The starting design, a 73-residue minibinder, lay against its target, a DUF6036 domain-containing protein from Chloroflexota, mainly through its first and third helices, helped by a loop and the fourth helix. All structures and binding effects here were computed, not measured.

Target: MNSKQIEQYFMFLGQKLDEIKIKASVILLGGALMVTQIGNRKSTQDIDVVIATNDRHTYQAIQSAVQLVAKEKNLSPSWLNDDVTIIVDQIGKPKAPRQWKTFSNLTVYIPEFEYMLALKLFSGRPQDDRDIRALAQRLQIHTKTQAWSIVNTYIPFNQLSMRNQYTTQAIDRCFTQ

Starting design: MTEKEAAERYFESLEFLKKKRLEKLGSGDDGDVSTFSDEDISNNPELKEALSIVINYYLDNSSSEIRAVLASQ

Backbone model:
Amino acid sequence: MNSKQIEQYFMFLGQKLDEIKIKASVILLGGALMVTQIGNRKSTQDIDVVIATNDRHTYQAIQSAVQLVAKEKNLSPSWLNDDVTIIVDQIGKPKAPRQWKTFSNLTVYIPEFEYMLALKLFSGRPQDDRDIRALAQRLQIHTKTQAWSIVNTYIPFNQLSMRNQYTTQAIDRCFTQ
Amino acid sequence: MTEKEAAERYFESLEFLKKKRLEKLGSGDDGDVSTFSDEDISNNPELKEALSIVINYYLDNSSSEIRAVLASQ
């Protein structure tokens, strides 16, 4: 999925939600965030979101709408999924998500890019180094001390202490100062 | 354990966690109902194991990468 396809699929979901009289808010994360907001990546496999509701009925209705779009548009059942919510719930949440766009009954929020940088540094995967560098450049983060400050803002110490070597290696690879 | 078996274990644990989260979401609980507390984890070995599996696998792989392992065989 490229940036235009991601917005088109959000519109299909928003229209489906309108048909069933449900309003939904999601926080966009992962590769689709990079494709749409940063543009360092041209495509992604799926759309990772956090579904922002505390109501079980609303949550289940949103998931049903996602599956109806998948069926109607011949997409993978996982084209939009909230698997990342398990990680966000345990590792850390964005502090200041912003509204990006509204697609009929769907409102899409984005996290502060500092949060996304913190998550990618915490994960420490080498395949994310291009994303880390692109986020750092956008944020004007230049030093290892600045990178660590970002991680420590969002990732609890007990989580960070268990994977510290991966974060250290990612910072060493991506920051020279 | 094979890559396929690890991927299957990941999605089984993820499904379990999503079900448990959904139960908390719809129970009328206030506050951080979407977050498993330290007490919840310490009192439920199945919850603790599933969280360990999912967090470690997700940090090393994305869900789409893990799905690709299942699709390859």

The binder's Leu14, Leu17, Val54, Ile55 and Tyr58 gathered around the target helix bearing Ile86, Ile87 and Gln90. On one side, binder Leu22 rested against target Arg56 and Tyr59; on the other, binder Leu59 reached target Phe122. Each mutant was built on the best design so far, the baseline.

Versus that starting baseline, the mutant with Leu14Phe, Glu23Ile and Leu25Phe in the first helix and Ser34Phe in the loop was probably a far weaker binder. Leu14 had lain against the target's Asp83 and Ile86, and Leu25 against its Asn54 and Tyr59. The mutant could not be placed reliably, so crowding by the phenylalanines is only a guess.

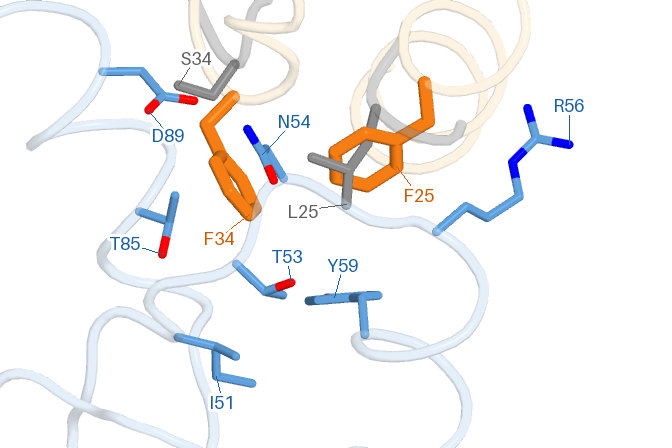
Leu25Phe and Ser34Phe near target Asn54, Tyr59 and Asp89, with old side chains gray, new ones orange and target residues blue. In every panel, a dashed line is a polar contact in that particular model; the text goes by what most predictions agree on, which may be fewer bonds.

Lys19Glu with Gly26Asp, both in the first helix, was expected to strengthen the complex. Neither old residue had done much at the interface, but both new carboxylates formed salt bridges with the target's Arg56. That charge pairing apparently outweighed the loss of the binder's backbone hydrogen bonds to the same arginine. This became the baseline.

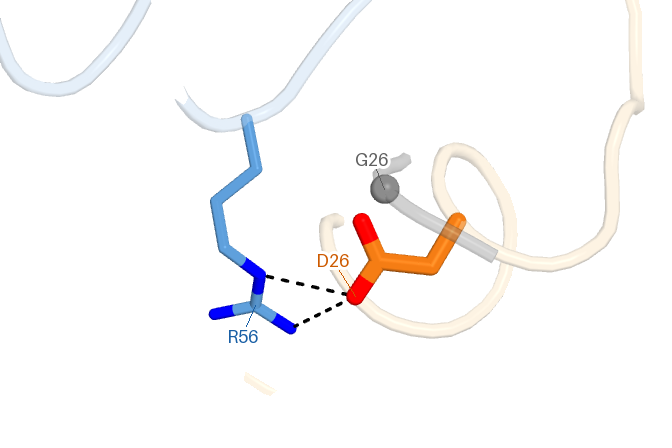
Gly26Asp beside target Arg56.

Leu25Ile in the first helix and Glu65Lys in the fourth were together predicted to be favorable for binding. Leu25 had by now only grazed the target's Thr53, whereas the branched isoleucine settled against its Asn54 and Asp55. Lys65 gave up a salt bridge to target Arg125, which instead hydrogen-bonded to the backbone of binder Tyr58 and Asn61. The added packing may have paid for that exchange, and both replacements were kept.

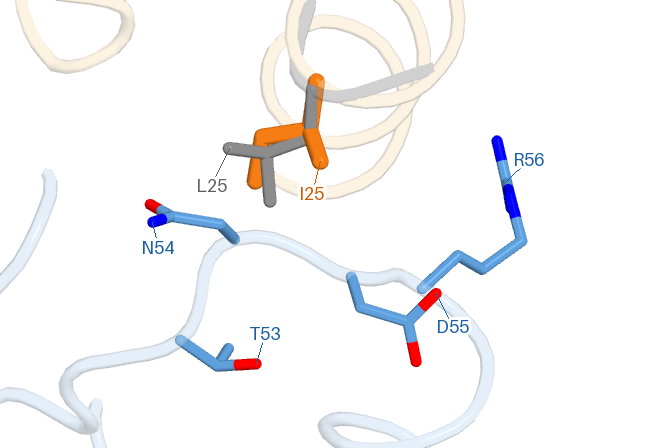
Leu25Ile near target Thr53, Asn54, Asp55 and Arg56.

Phe11Gly with Ile55Ala, by prediction, rendered the binder far less potent than the baseline. Ile55, in the third helix, had covered the target's Ile87, Gln90 and Ile91, and alanine was too short to do so. Phe11 had hardly met the target, but glycine there may have destabilized the first helix.

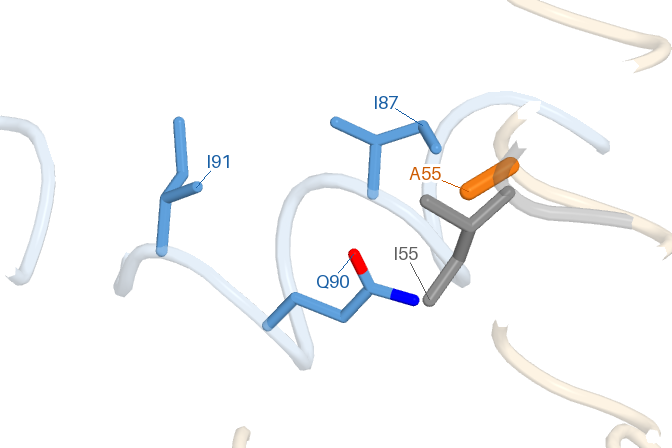
Ile55Ala facing target Ile87, Gln90 and Ile91.

The Leu22Phe and Leu51Asn mutant probably bound much less strongly. The contacts at those positions do not explain it: Phe22 still lay on the target's Arg56 and Tyr59, and Asn51 on its Gln90. A polar residue at 51 may have disturbed the packing of the binder's third helix.

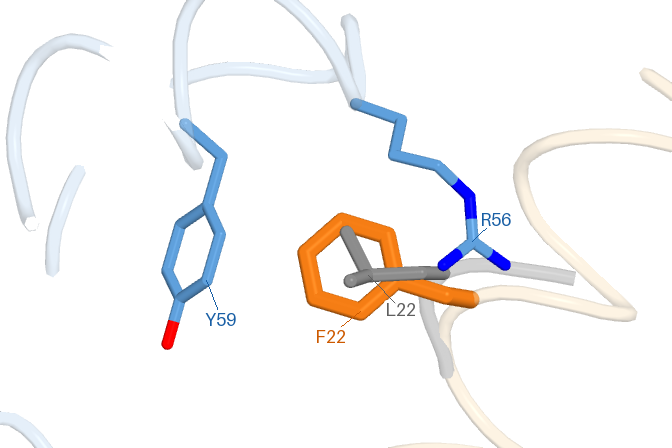
Leu22Phe against target Arg56 and Tyr59.

Here is what Glu19Asp, Leu22Gly, Glu23Gln and Leu59Phe did in the model: they lowered affinity sharply. The shorter Asp19 lost the salt bridge to target Arg56, and Gly22 had no side chain to lay on target Tyr59. Phe59 reached further than leucine, adding the target's Ile87 and Leu119, but the binder shifted and its first helix lost contact with target Asp82.

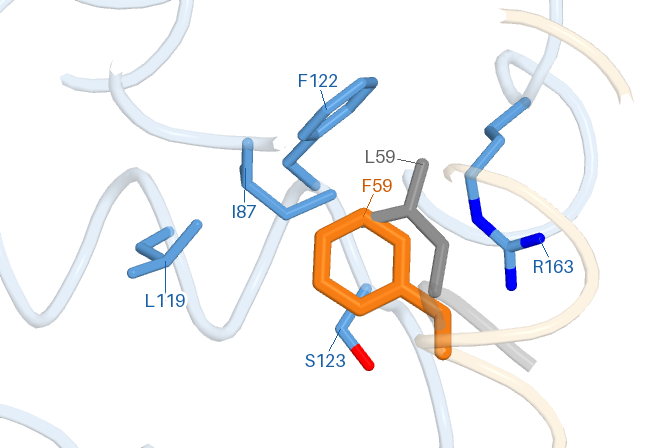
Leu59Phe among target Ile87, Leu119, Phe122, Ser123 and Arg163.

Against the baseline, the mutant carrying Leu22Asn, Phe36Ile, Ile55Val and Arg67Tyr was likely a much weaker binder. Asn22 let go of the target's Tyr59, Ile36 largely withdrew from its Gln90, and Val55 held only its Ile87. Tyr67 traded salt bridges with target Asp46 and Asp83 for a hydrogen bond to Asp83. The thinner hydrophobic packing was a plausible cause.

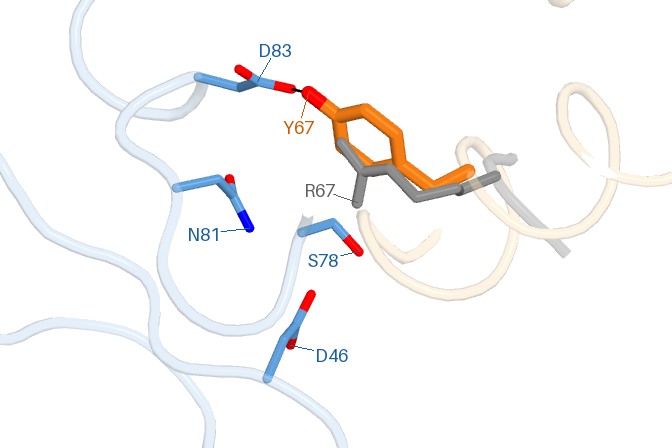
Arg67Tyr near target Asp46, Ser78, Asn81 and Asp83.

Leu51Tyr, Asn56Trp, Ser63Thr and Arg67Asp were expected to weaken the complex greatly. Tyr51 gained the target's Ile86 and a hydrogen bond to its Asp89, while Trp56 only skimmed the surface. In the fourth helix, Thr63 lost serine's hydrogen bond to target Asp83, and Asp67 lost arginine's salt bridges. A carboxylate was presumably unwelcome beside the target's aspartates.

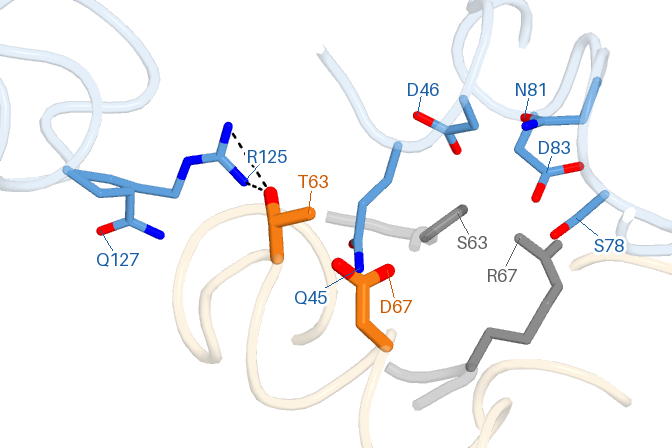
Arg67Asp and Ser63Thr near target Asp46, Ser78 and Asp83.

Leu51Phe with Asn61Gln, both in the third helix, was computed to be unfavorable for binding. The ring added the target's Ile86 to the existing Gln90 contact, but the backbone hydrogen bonds from binder residues 58 and 61 to target Arg125 disappeared. Extra bulk at 51 may have nudged the helix out of place.

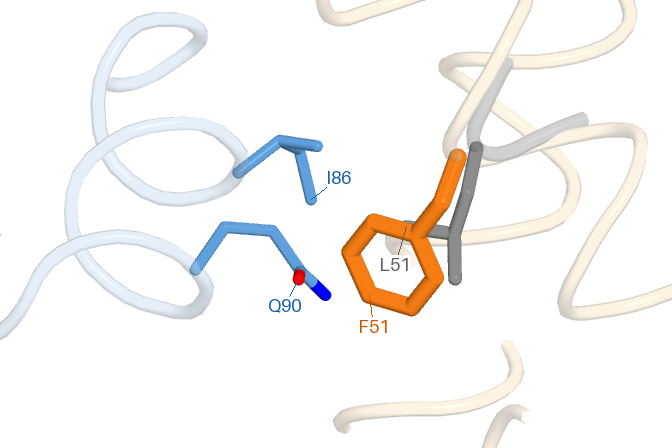
Leu51Phe beside target Ile86 and Gln90.

Glu23Ala with Leu51Ile likely left the binder less potent than the baseline. Locally little changed, with residue 23 still brushing the target's Arg56 and residue 51 still on its Gln90. The binder's loop, however, lost its links to target Lys93 and the packing of Phe36 on Gln90, which perhaps accounted for the decline.

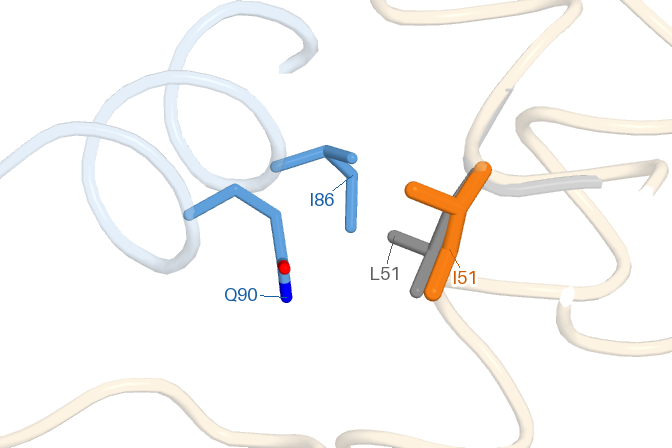
Leu51Ile beside target Ile86 and Gln90.

The Glu23Lys and Phe36Ser mutant probably bound far less strongly. Phe36 had held the loop against the target's Gln90 through packing and a backbone hydrogen bond, and serine kept neither. Lys23 also brought a positive charge near target Arg56, although it scarcely reached it.

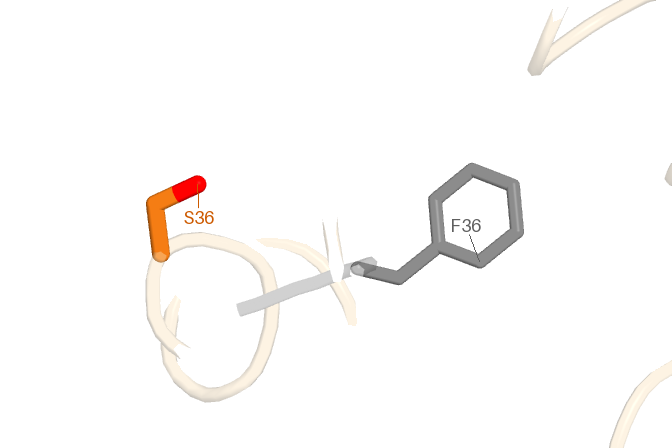
Phe36Ser, with the old binder laid onto the new pose and no target residue close enough to draw.

As for Glu19Lys, Ile25Leu, Thr35Val and Ser63Asp, they cut predicted affinity steeply. Lys19 could not pair with the target's Arg56, Leu25 lost its Asp55, and Val35 gave up threonine's hydrogen bonds to its Asp89 and Lys93. Asp63 sat close to target Asp46, so mismatched charges at both ends of the interface probably contributed.

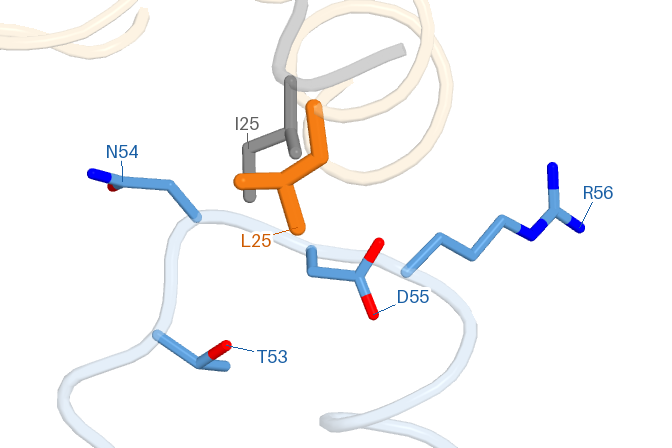
Ile25Leu near target Thr53, Asn54, Asp55 and Arg56.

Compared with the baseline, the Ser34Asn and Tyr58Phe mutant was probably the weaker binder. Residue 34 stayed at the margin of the interface. Phe58 still covered the target's Val84 and Ile87, but the backbone hydrogen bond to its Arg125 was gone. That bond did not involve the tyrosine hydroxyl, so any effect of removing the hydroxyl was presumably indirect.

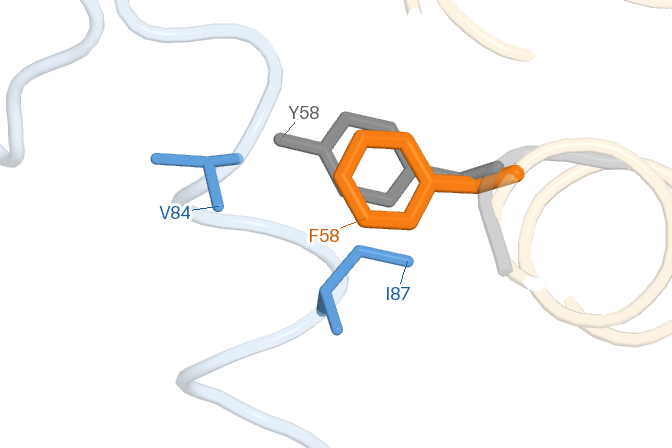
Tyr58Phe against target Val84 and Ile87.

Ser34Pro, Thr35Leu, Ile55Phe and Ser62Gly were expected to strengthen the complex. Phe55 kept the target's Ile87 and Gln90 and, though it left Ile91, extended to Phe122 and Gln159, apparently filling space that isoleucine could not. In the loop, Pro34 settled on target Gln90, and Leu35 lay on target Asp89 while hydrogen-bonding to it backbone to backbone. Gly62, like serine, stayed peripheral. The credit could not be divided, and all four entered the baseline.

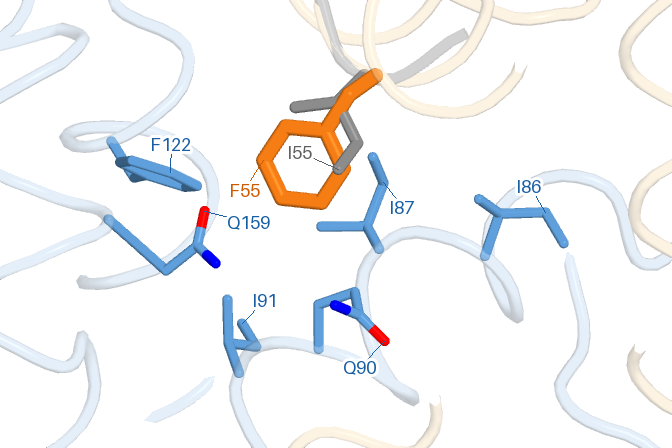
Ile55Phe among target Ile87, Gln90, Phe122 and Gln159.

Glu19Leu with Phe55Val was unfavorable for predicted binding. Leucine removed the salt bridge to the target's Arg56, and valine retreated from its Gln90, Phe122 and Gln159, keeping only Ile87. Either loss could have been responsible, and both echoed earlier mutants at these positions.

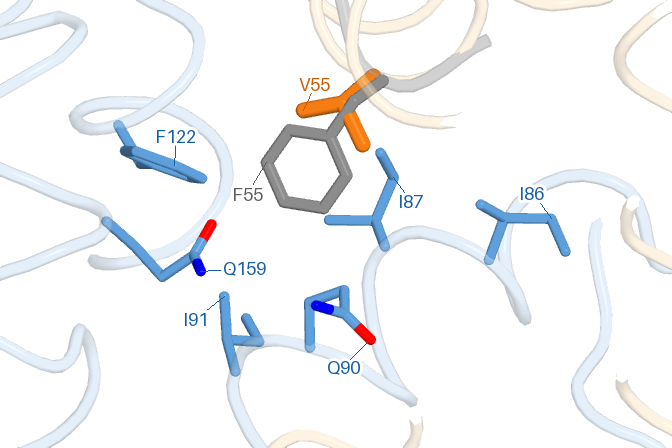
Phe55Val facing target Ile87, Gln90, Phe122 and Gln159.

Val33Gly with Asp60Ala probably left the binder about as potent as the baseline. The loop lost its packing on the target's Ile91 and Gly92, and the third helix lost its salt bridge to target Arg163. These contacts seemed dispensable, or were offset by new ones such as binder Phe55 on target Ile86. The baseline stayed as it was.

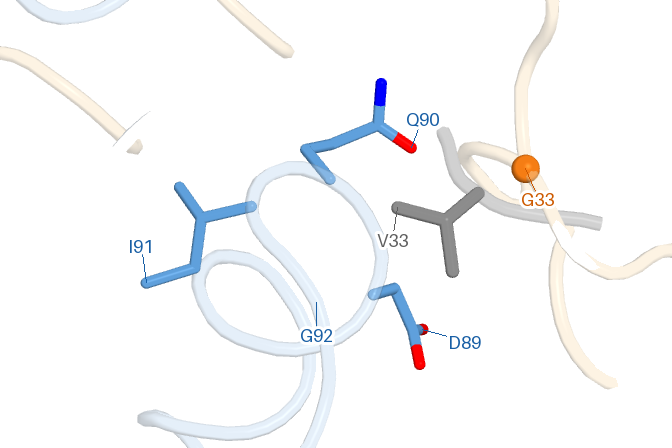
Val33Gly near target Asp89, Gln90, Ile91 and Gly92.

The Ser64His and Arg67Tyr mutant probably bound about as strongly as the baseline. His64 rested on the target's Gln45 and gained a backbone hydrogen bond to its Asp46. Tyr67 stayed on target Ser78 and exchanged the salt bridge with Asp83 for packing and a hydrogen bond, suggesting that a positive charge was not essential here. Neither replacement was adopted.

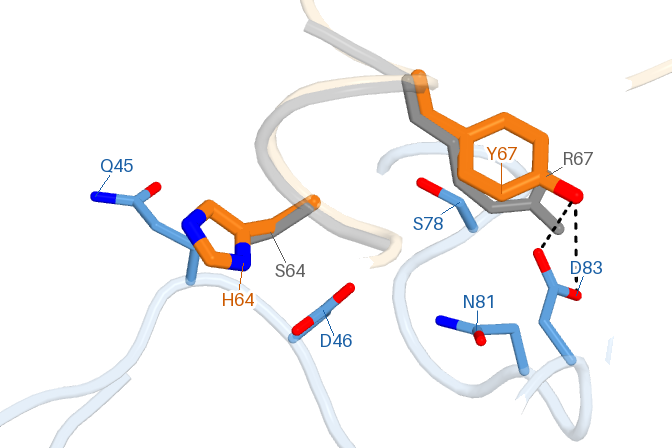
Arg67Tyr and Ser64His near target Gln45, Asp46, Ser78 and Asp83.

The best design therefore carried Lys19Glu, Leu25Ile, Gly26Asp, Ser34Pro, Thr35Leu, Ile55Phe, Ser62Gly and Glu65Lys. It was predicted to bind far better than the start, with a confidently modelled interface.

Final design: MTEKEAAERYFESLEFLKEKRLEKIDSGDDGDVPLFSDEDISNNPELKEALSIVFNYYLDNGSSKIRAVLASQ

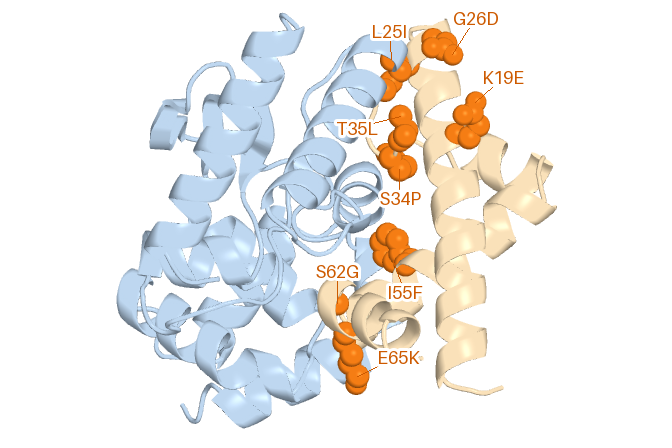
The final complex, with the target pale blue, the binder pale orange and side chains that differ from the start as orange spheres.

Because replacements always came in groups, the lessons are inferences. The predictions favored hydrophobic cover for the target's Ile86, Ile87 and Phe122, supplied by binder Leu14, Leu17, Val54, Tyr58, Leu59 and a large residue such as phenylalanine at 55. They favored a loop of Pro34, Leu35 and Phe36 against target Asp89 and Gln90. Around target Arg56 they favored glutamate at binder position 19, aspartate at 26, leucine at 22 and isoleucine at 25. The target's acidic patch, including Asp46, Asp82 and Asp83, suited cations or hydrogen-bond donors such as binder Lys18, Ser63 and either arginine or tyrosine at 67. The predictions went against designs that put acids at 63 or 67, shrank 22, 36 or 55, or replaced Glu19 or Leu51.